# Nanobody variants against a DNA primase/nucleoside triphosphatase C-terminal domain-containing protein

The nanobody covers a surface with three parts: a loop bearing a tryptophan and prolines, strands offering backbone hydrogen bonds and glutamates, and a basic patch of arginines and lysines. This surface belongs to a DNA primase/nucleoside triphosphatase C-terminal domain-containing protein from Gammaproteobacteria.

Target sequence: MPNPLKVLDHSFKSQMEAEQFFYGIRDKYLAIGGDIKDSADFDLLCELYVKYCEYTDWPLPASPIAFYTRNISRGVGPKGGTTQGFVVKFNNGSEQEFSAKRAIRALASR

Starting nanobody: EVQLVESGGGLVQPGGSLTLSCAASGSTISNYILAWYRQAPGKKRELVAGINSRGGAVYMDSVKGRFTISRDNAKNSVYLQMNSLRAEDTAVYYCAAFDFASDYDEDDYWGQGTLVTVSS

Computed backbone of the complex, before any changes:
Amino acid sequence: MPNPLKVLDHSFKSQMEAEQFFYGIRDKYLAIGGDIKDSADFDLLCELYVKYCEYTDWPLPASPIAFYTRNISRGVGPKGGTTQGFVVKFNNGSEQEFSAKRAIRALASR
Amino acid sequence: EVQLVESGGGLVQPGGSLTLSCAASGSTISNYILAWYRQAPGKKRELVAGINSRGGAVYMDSVKGRFTISRDNAKNSVYLQMNSLRAEDTAVYYCAAFDFASDYDEDDYWGQGTLVTVSS
């Protein structure tokens, strides 16, 4: 679906273009590790996540302060194995994994 | 794949309590975000509460302090404890599971719903 969207200063012609951009960030931090904070990458992820919550009426538990990436074991069965995703850290100590694709779709659907 | 079945709905007087249960079968839901949604007649479906894979919970403002979401990964289940029920809580309540680690929407699962009626 060629729905353009914008995250901060980045304009994307489509959901796929935005996905490739954020997957690039994910893959970068899967390789180097550590928290995503105090950076342009943090600012982009923060706007993505906050808007995702806003557009889906999902409450924020607190302010985002960092993101990180991880491999996620999905257990056994047809969809078992390891996948990759983002995690947001909040200033109250809680964390939440989320799908960049779902967040992008929510922004593009406005 | 995953089937979600809600139970525990029924008729209750204002001020009463109910516990909703949602049992999953087919696959383990331990890595999923689990949620309860509700839909009253003529209204849009709305999030009531969600709980992430680490037990972190969020609530819509109108239910904070009255409802508690919890999960039991060993039983592959999620629960909604509803206290101090009000007439405006009357709705069909749906259990949902979102595979937030997957970017494929085909892995979202919804139950058939359980009716909660709050009436004297």

All structures and binding outcomes here are computed predictions, not measurements. Numbering is sequential along each chain and follows no antibody scheme. Residues are the binder's unless assigned to the target. Each design is made from and compared with the reference, the best design so far, initially the starting nanobody.

1. With Tyr32Trp/Phe100Tyr/Asp103Gln, is binding tightened or loosened? Tyr32 grazes target Arg74, Phe100 packs against target Glu97 and Phe98, and Asp103 hydrogen-bonds to target Ser99 and Lys101. Seemingly neither, in the prediction. Tyr100 spreads onto target Ile72 but loses a backbone bond to target Ser99, Gln103 gives up the aspartate's bonds, and Trp32 finds no steady partner. Added packing may offset the lost polar contacts.

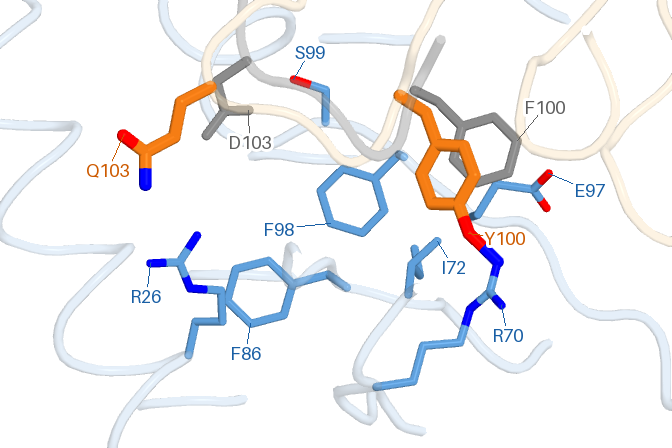
Phe100Tyr/Asp103Gln near target Ile72, Phe98 and Ser99, with old side chains gray, new ones orange and target residues blue. Only one of the repeated predictions is pictured each time, with dashes for its possible hydrogen bonds; only those that persist from model to model count as bonds in the text.

2. Compared with the reference, does Tyr59Val/Asp107Gln/Asp108Gln improve binding? Tyr59 brushes target Pro59, Asp107 has no steady contact, and Asp108 forms a salt bridge with target Arg102. No, predicted binding declines. The complex cannot be modelled reliably, but removing two negative charges near the basic patch is a plausible cause.

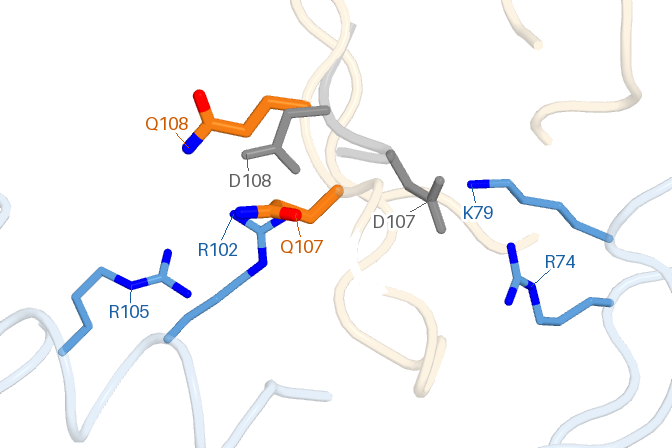
Asp107Gln/Asp108Gln laid onto the reference pose, near target Arg74, Lys79, Arg102 and Arg105.

3. Would Asn31Asp/Ile33Phe/Ala101Phe hold the target more firmly? Asn31 bonds to the backbone of target Ser73, Ile33 rests on target Trp58, and Ala101 meets target Ile72. No, less firmly, as computed. No dependable pose emerges; the phenylalanines may be too bulky where smaller side chains already touch the target.

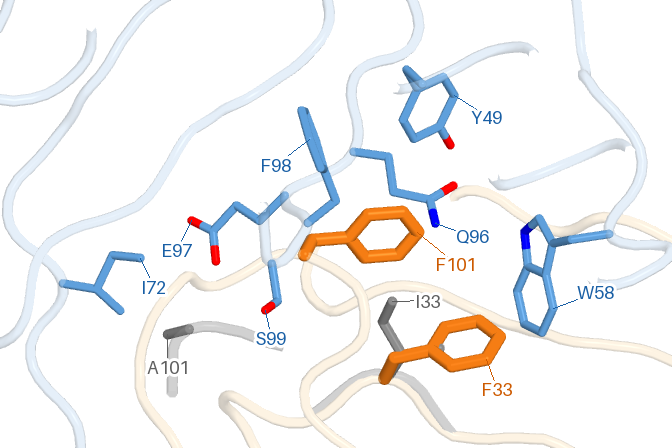
Ile33Phe/Ala101Phe laid onto the reference pose, near target Trp58, Ile72 and Phe98.

4. Does Arg54Gln/Tyr104Asp tighten or loosen binding? Arg54 pairs with target Glu95 and Glu97 and bonds to target Tyr68, while Tyr104 skims target Arg102. Apparently neither, as modelled. Both new residues make only slight contact. Losing the salt bridges may be balanced by removing a positive charge from beside target Arg70.

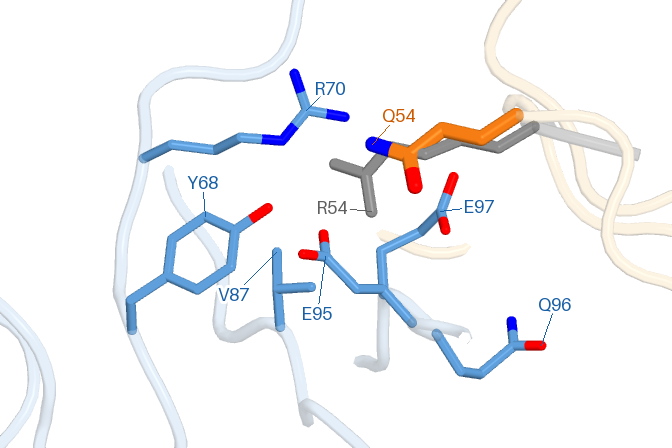
Arg54Gln near target Tyr68, Arg70, Glu95 and Glu97.

5. Is binding improved in the Asn31Gly/Asp105Leu version? Asn31 bonds to target Ser73, and Asp105 pairs with target Arg105. No, predicted binding is on a par. The Gly31 backbone bonds to target Arg74, and Leu105 lies against target Lys101, Arg102 and Arg105. This packing and new backbone bonds may compensate for the salt bridges lost at binder positions 105 and 108.

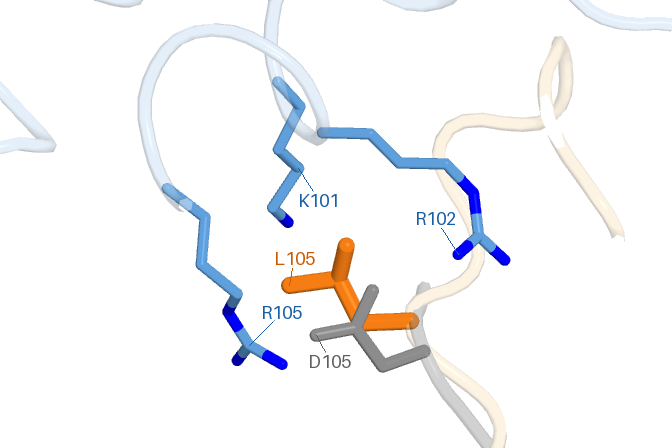
Asp105Leu near target Lys101, Arg102 and Arg105.

6. Given Val58Ile/Ala101Ser/Asp103Ser, would the binder grip more firmly? Val58 sits against target Trp58, Pro59 and Pro61, Ala101 touches target Ile72, and Asp103 bonds to target Ser99 and Lys101. No, the expected grip is weaker. The binder's placement is uncertain, so crowding at the target's loop cannot be separated from weakened CDR3 contacts.

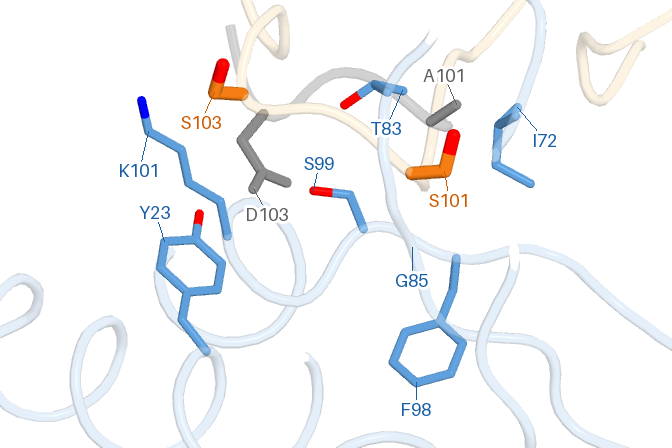
Ala101Ser/Asp103Ser near target Ile72, Ser99 and Lys101.

7. With Arg54Gln/Val58Ile, is binding tighter or looser? Arg54 pairs with the target's glutamates, and Val58 lies against its tryptophan loop. Looser, by the look of the prediction, which gives no trustworthy pose. Since Arg54Gln is tolerated in design 4, suspicion falls on isoleucine, whose extra carbon may fit the loop poorly.

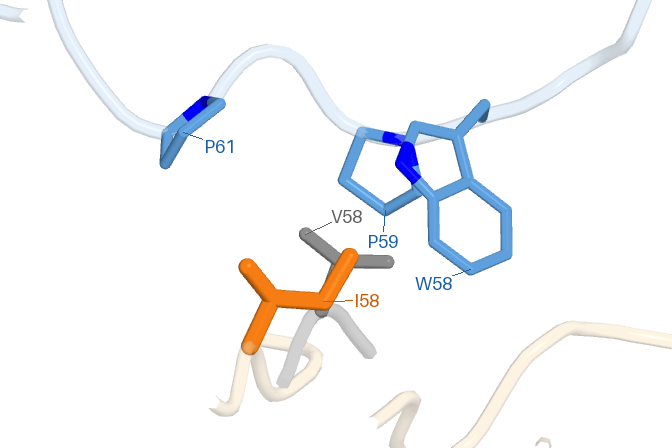
Val58Ile near target Trp58, Pro59 and Pro61.

8. Does Val58Glu/Glu106Asp bind better than the reference? Val58 contacts target Trp58 and the neighbouring prolines, whereas Glu106 has no lasting partner. No, computed binding declines. The new contacts are unresolved, but placing a charge against nonpolar rings probably costs more than shortening an unengaged side chain.

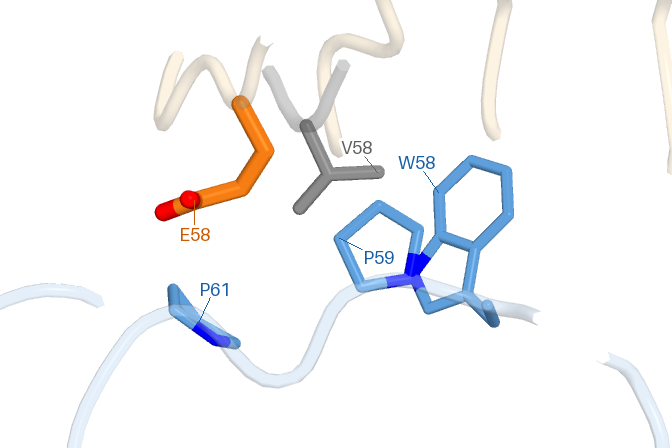
Val58Glu near target Trp58, Pro59 and Pro61.

9. Would the binder hold on more firmly with Ala35Glu/Asp108Trp? Ala35 touches target Trp58, and Asp108 pairs with target Arg102. No, the predicted hold is far weaker. Without a reliable structure, either edit could be responsible: one brings a larger, charged group to the target's tryptophan, and the other trades a salt bridge for bulk.

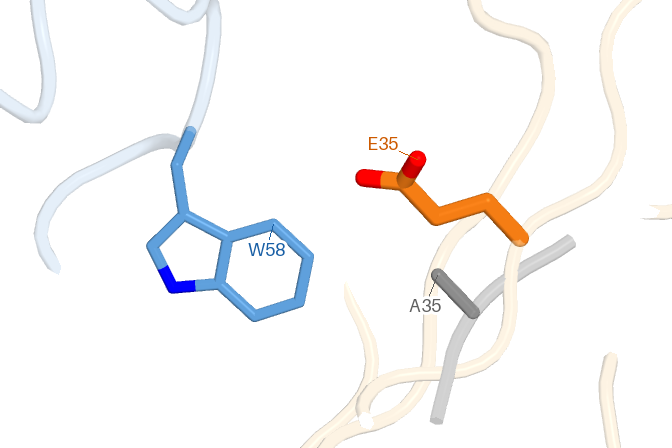
Ala35Glu near target Trp58.

10. Is binding tightened or loosened by Ser53Arg/Gly56Ala/Phe100Leu? Ser53 grazes target Glu97, Gly56 has no steady contact, and Phe100 lies on target Glu97 and Phe98. Tightened, as modelled, and this design becomes the reference. Arg53 forms a salt bridge with target Glu97, despite target Arg70 nearby, and Ala56 brushes target Ser94. Leu100 loses the ring's packing but keeps its backbone bond to target Ser99. The salt bridge may explain the gain, though no edit is isolated.

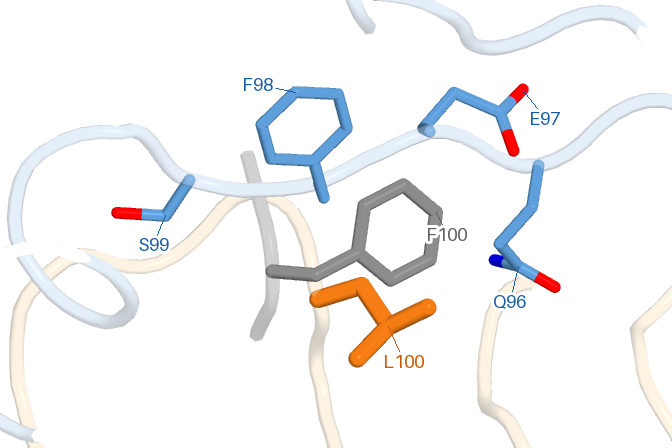
Phe100Leu near target Glu97, Phe98 and Ser99.

11. Against this reference, does Val58Arg/Tyr104Asp improve binding? Val58 meets the target's tryptophan loop, and the Tyr104 backbone now bonds to target Arg102. No, predicted binding declines sharply, leaving no clear pose. Tyr104Asp is tolerated in design 4, so the long, charged arginine is the likelier cause.

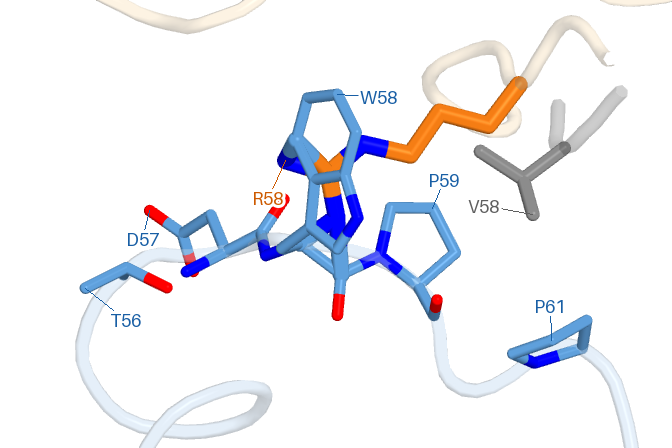
Val58Arg near target Asp57, Trp58, Pro59 and Pro61.

12. Would Asp99Asn/Asp107Ser give a firmer hold? In the current reference both aspartates pair with target Arg74, and Asp107 also reaches target Lys79. No, the computed hold is much weaker. The geometry is uncertain, but neutral side chains cannot keep those salt bridges, which suggests that negative charge matters here.

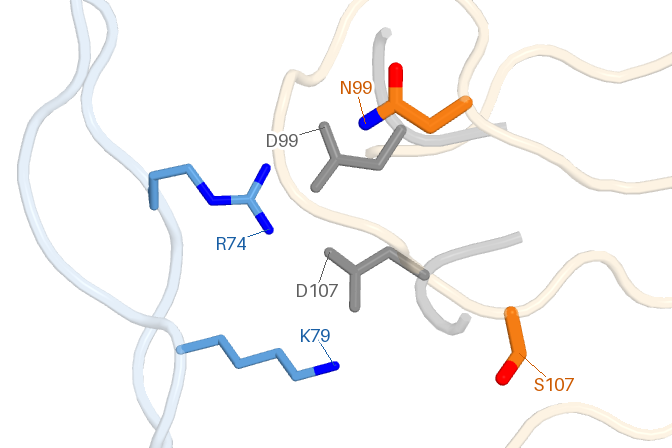
Asp99Asn/Asp107Ser near target Arg74 and Lys79.

13. With Ile33Val/Val58Asn/Phe98Leu, does binding tighten or loosen? All three border target Trp58: Ile33 also touches target Gln96, Val58 also meets the target's prolines, and Phe98 hardly reaches the ring. It tightens greatly in the prediction, and these edits are carried forward. All three new residues pack against the tryptophan, although Ala35 loses contact, and Asn58 bonds to the backbone of target Pro59. Together they may fit around the ring more closely.

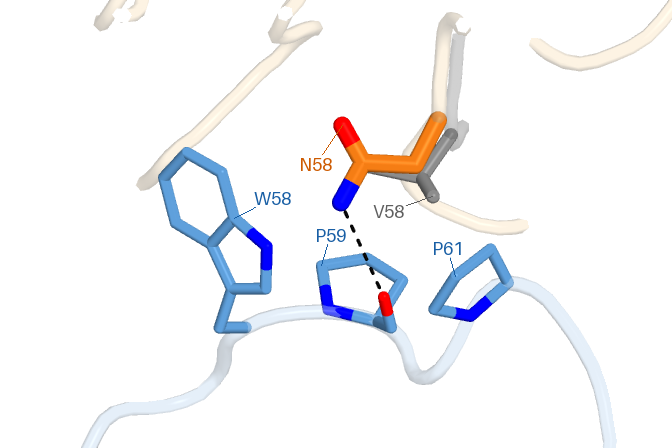
Val58Asn near target Trp58, Pro59 and Pro61.

14. Does the Val33Thr/Arg54Lys version improve on the reference? Val33 rests on target Trp58, and Arg54 pairs with target Glu95 and Glu97 close to target Arg70. Yes, predicted binding improves, making this the reference. Thr33, shaped like valine, keeps the tryptophan contact, while Lys54 has no steady partner. Less repulsion may help, but the contacts do not readily explain the gain.

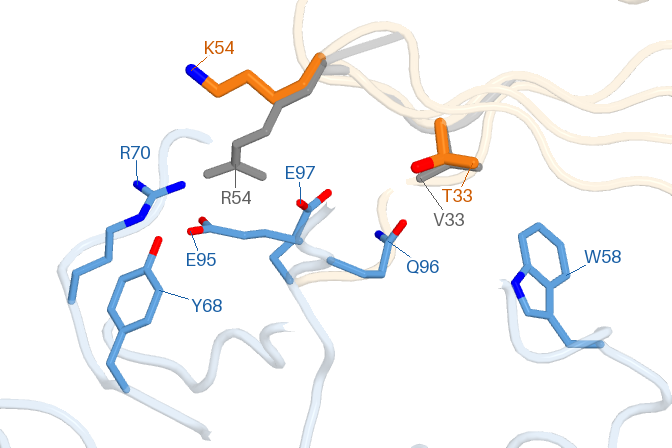
Val33Thr/Arg54Lys near target Trp58, Arg70, Glu95 and Glu97.

15. Carrying Asn31Thr/Asn58Val, would the binder hold more firmly? Asn31 now touches target Ser73 and Arg74 and bonds to the backbone of target Gly75, while Asn58 engages target Trp58 and Pro59. Yes, more firmly, as computed, and both edits are kept. Thr31 lies against target Arg74, Val58 regains its packing on target Pro59 and Pro61, and Arg53 adds a bond to target Ser73. Fuller coverage of the loop may help, so design 13 may owe its gain to edits other than Val58Asn.

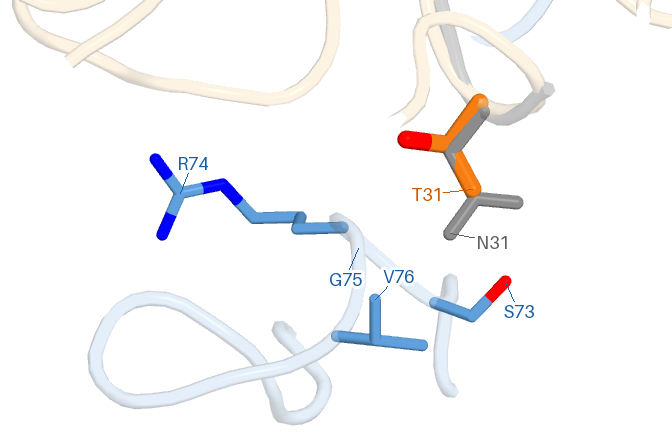
Asn31Thr near target Ser73, Arg74 and Gly75.

16. Does Thr31Met/Val58Leu tighten or loosen binding? Thr31 touches target Arg74, and Val58 spans target Trp58, Pro59 and Pro61. It loosens it, going by the prediction. Met31 adds contact with target Ser73, but Arg53 loses its side-chain bond there, and Leu58 misses target Pro61. The longer side chains seem to fit less well, despite new contacts elsewhere.

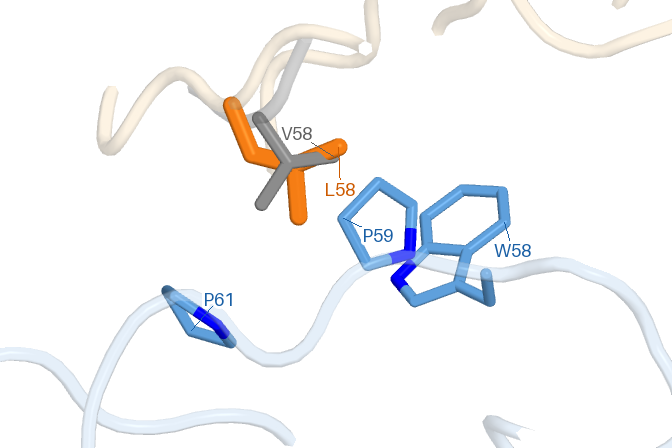
Val58Leu near target Trp58, Pro59 and Pro61.

17. Relative to the reference, is binding better with Val58Asp/Asp99Glu/Asp107Trp? Val58 covers the target's tryptophan loop, Asp99 pairs with target Arg74, and Asp107 with target Arg74 and Lys79. No, expected binding falls steeply, and no convincing arrangement is found. Charge against the loop and disrupted salt bridges could both contribute.

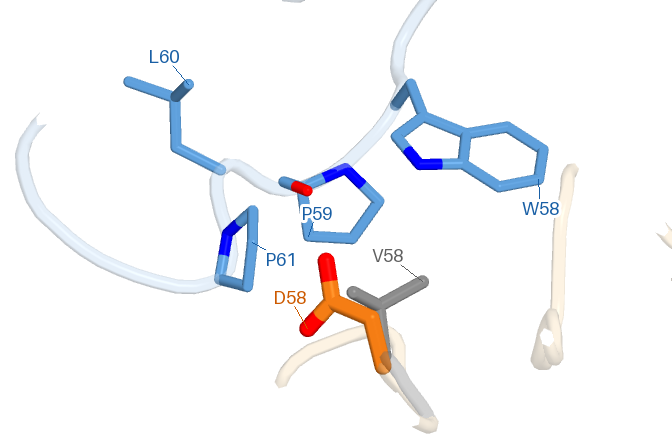
Val58Asp laid onto the reference pose, near target Trp58, Pro59 and Pro61.

18. Would Tyr59Met/Tyr104Trp make the hold firmer? Tyr59 skims target Pro59, and Tyr104 bonds through its backbone to target Arg102. No, the modelled hold is about as firm as before, so the reference stays. Met59 remains peripheral, and Trp104 keeps the bond while adding contact with target Lys101. Neither side chain appears decisive.

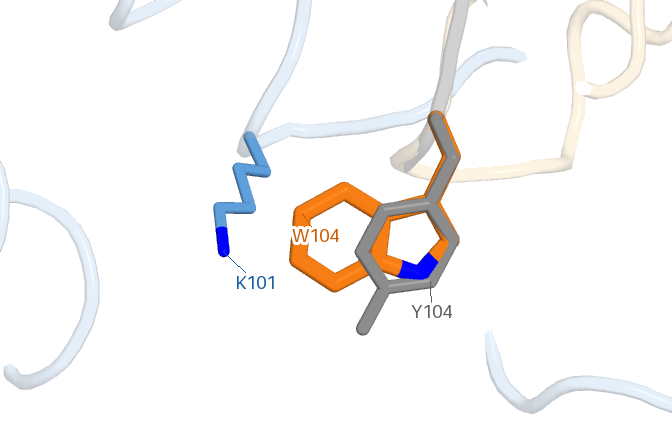
Tyr104Trp near target Lys101.

The best design overall is design 15, predicted to bind far better than the start and with a confidently modelled interface. It carries Asn31Thr/Ile33Thr/Ser53Arg/Arg54Lys/Gly56Ala/Phe98Leu/Phe100Leu, with Val58 restored.

Final sequence: EVQLVESGGGLVQPGGSLTLSCAASGSTISTYTLAWYRQAPGKKRELVAGINRKGAAVYMDSVKGRFTISRDNAKNSVYLQMNSLRAEDTAVYYCAALDLASDYDEDDYWGQGTLVTVSS

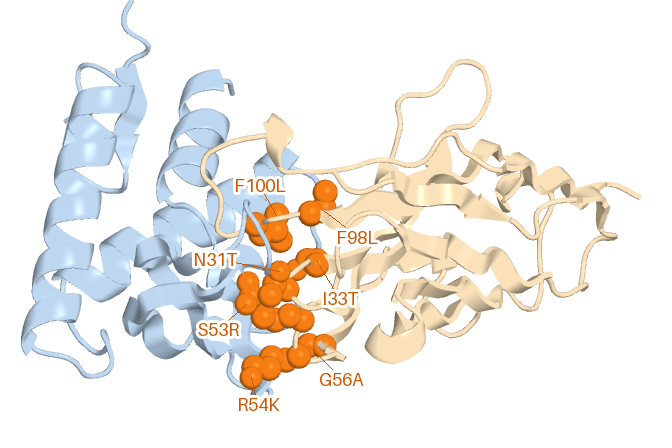
The whole final complex, with the target pale blue, the binder pale orange and side chains that differ from the start as orange spheres.

Against this target, the predictions favor compact, uncharged side chains around target Trp58, supplied by Thr33, Leu47, Val58 and Leu98. Binder position 58 looks especially selective: asparagine can be accommodated, but every design with a charged residue, isoleucine or leucine there fares worse, though always alongside other edits.

Along the target's strands, they favor Arg53 reaching target Glu97 and Ser73, a small Ala101 against target Ile72, and bonds to the target's backbone from Asn52 and Leu100. At the basic patch they favor an acidic CDR3, with Asp99 and Asp107 facing target Arg74 and Asp108 facing target Arg102. Binder positions 54, 104 and 105 appear more forgiving. The changes to avoid, by these predictions, are adding charge or bulk beside the target's tryptophan and removing several CDR3 aspartates at once.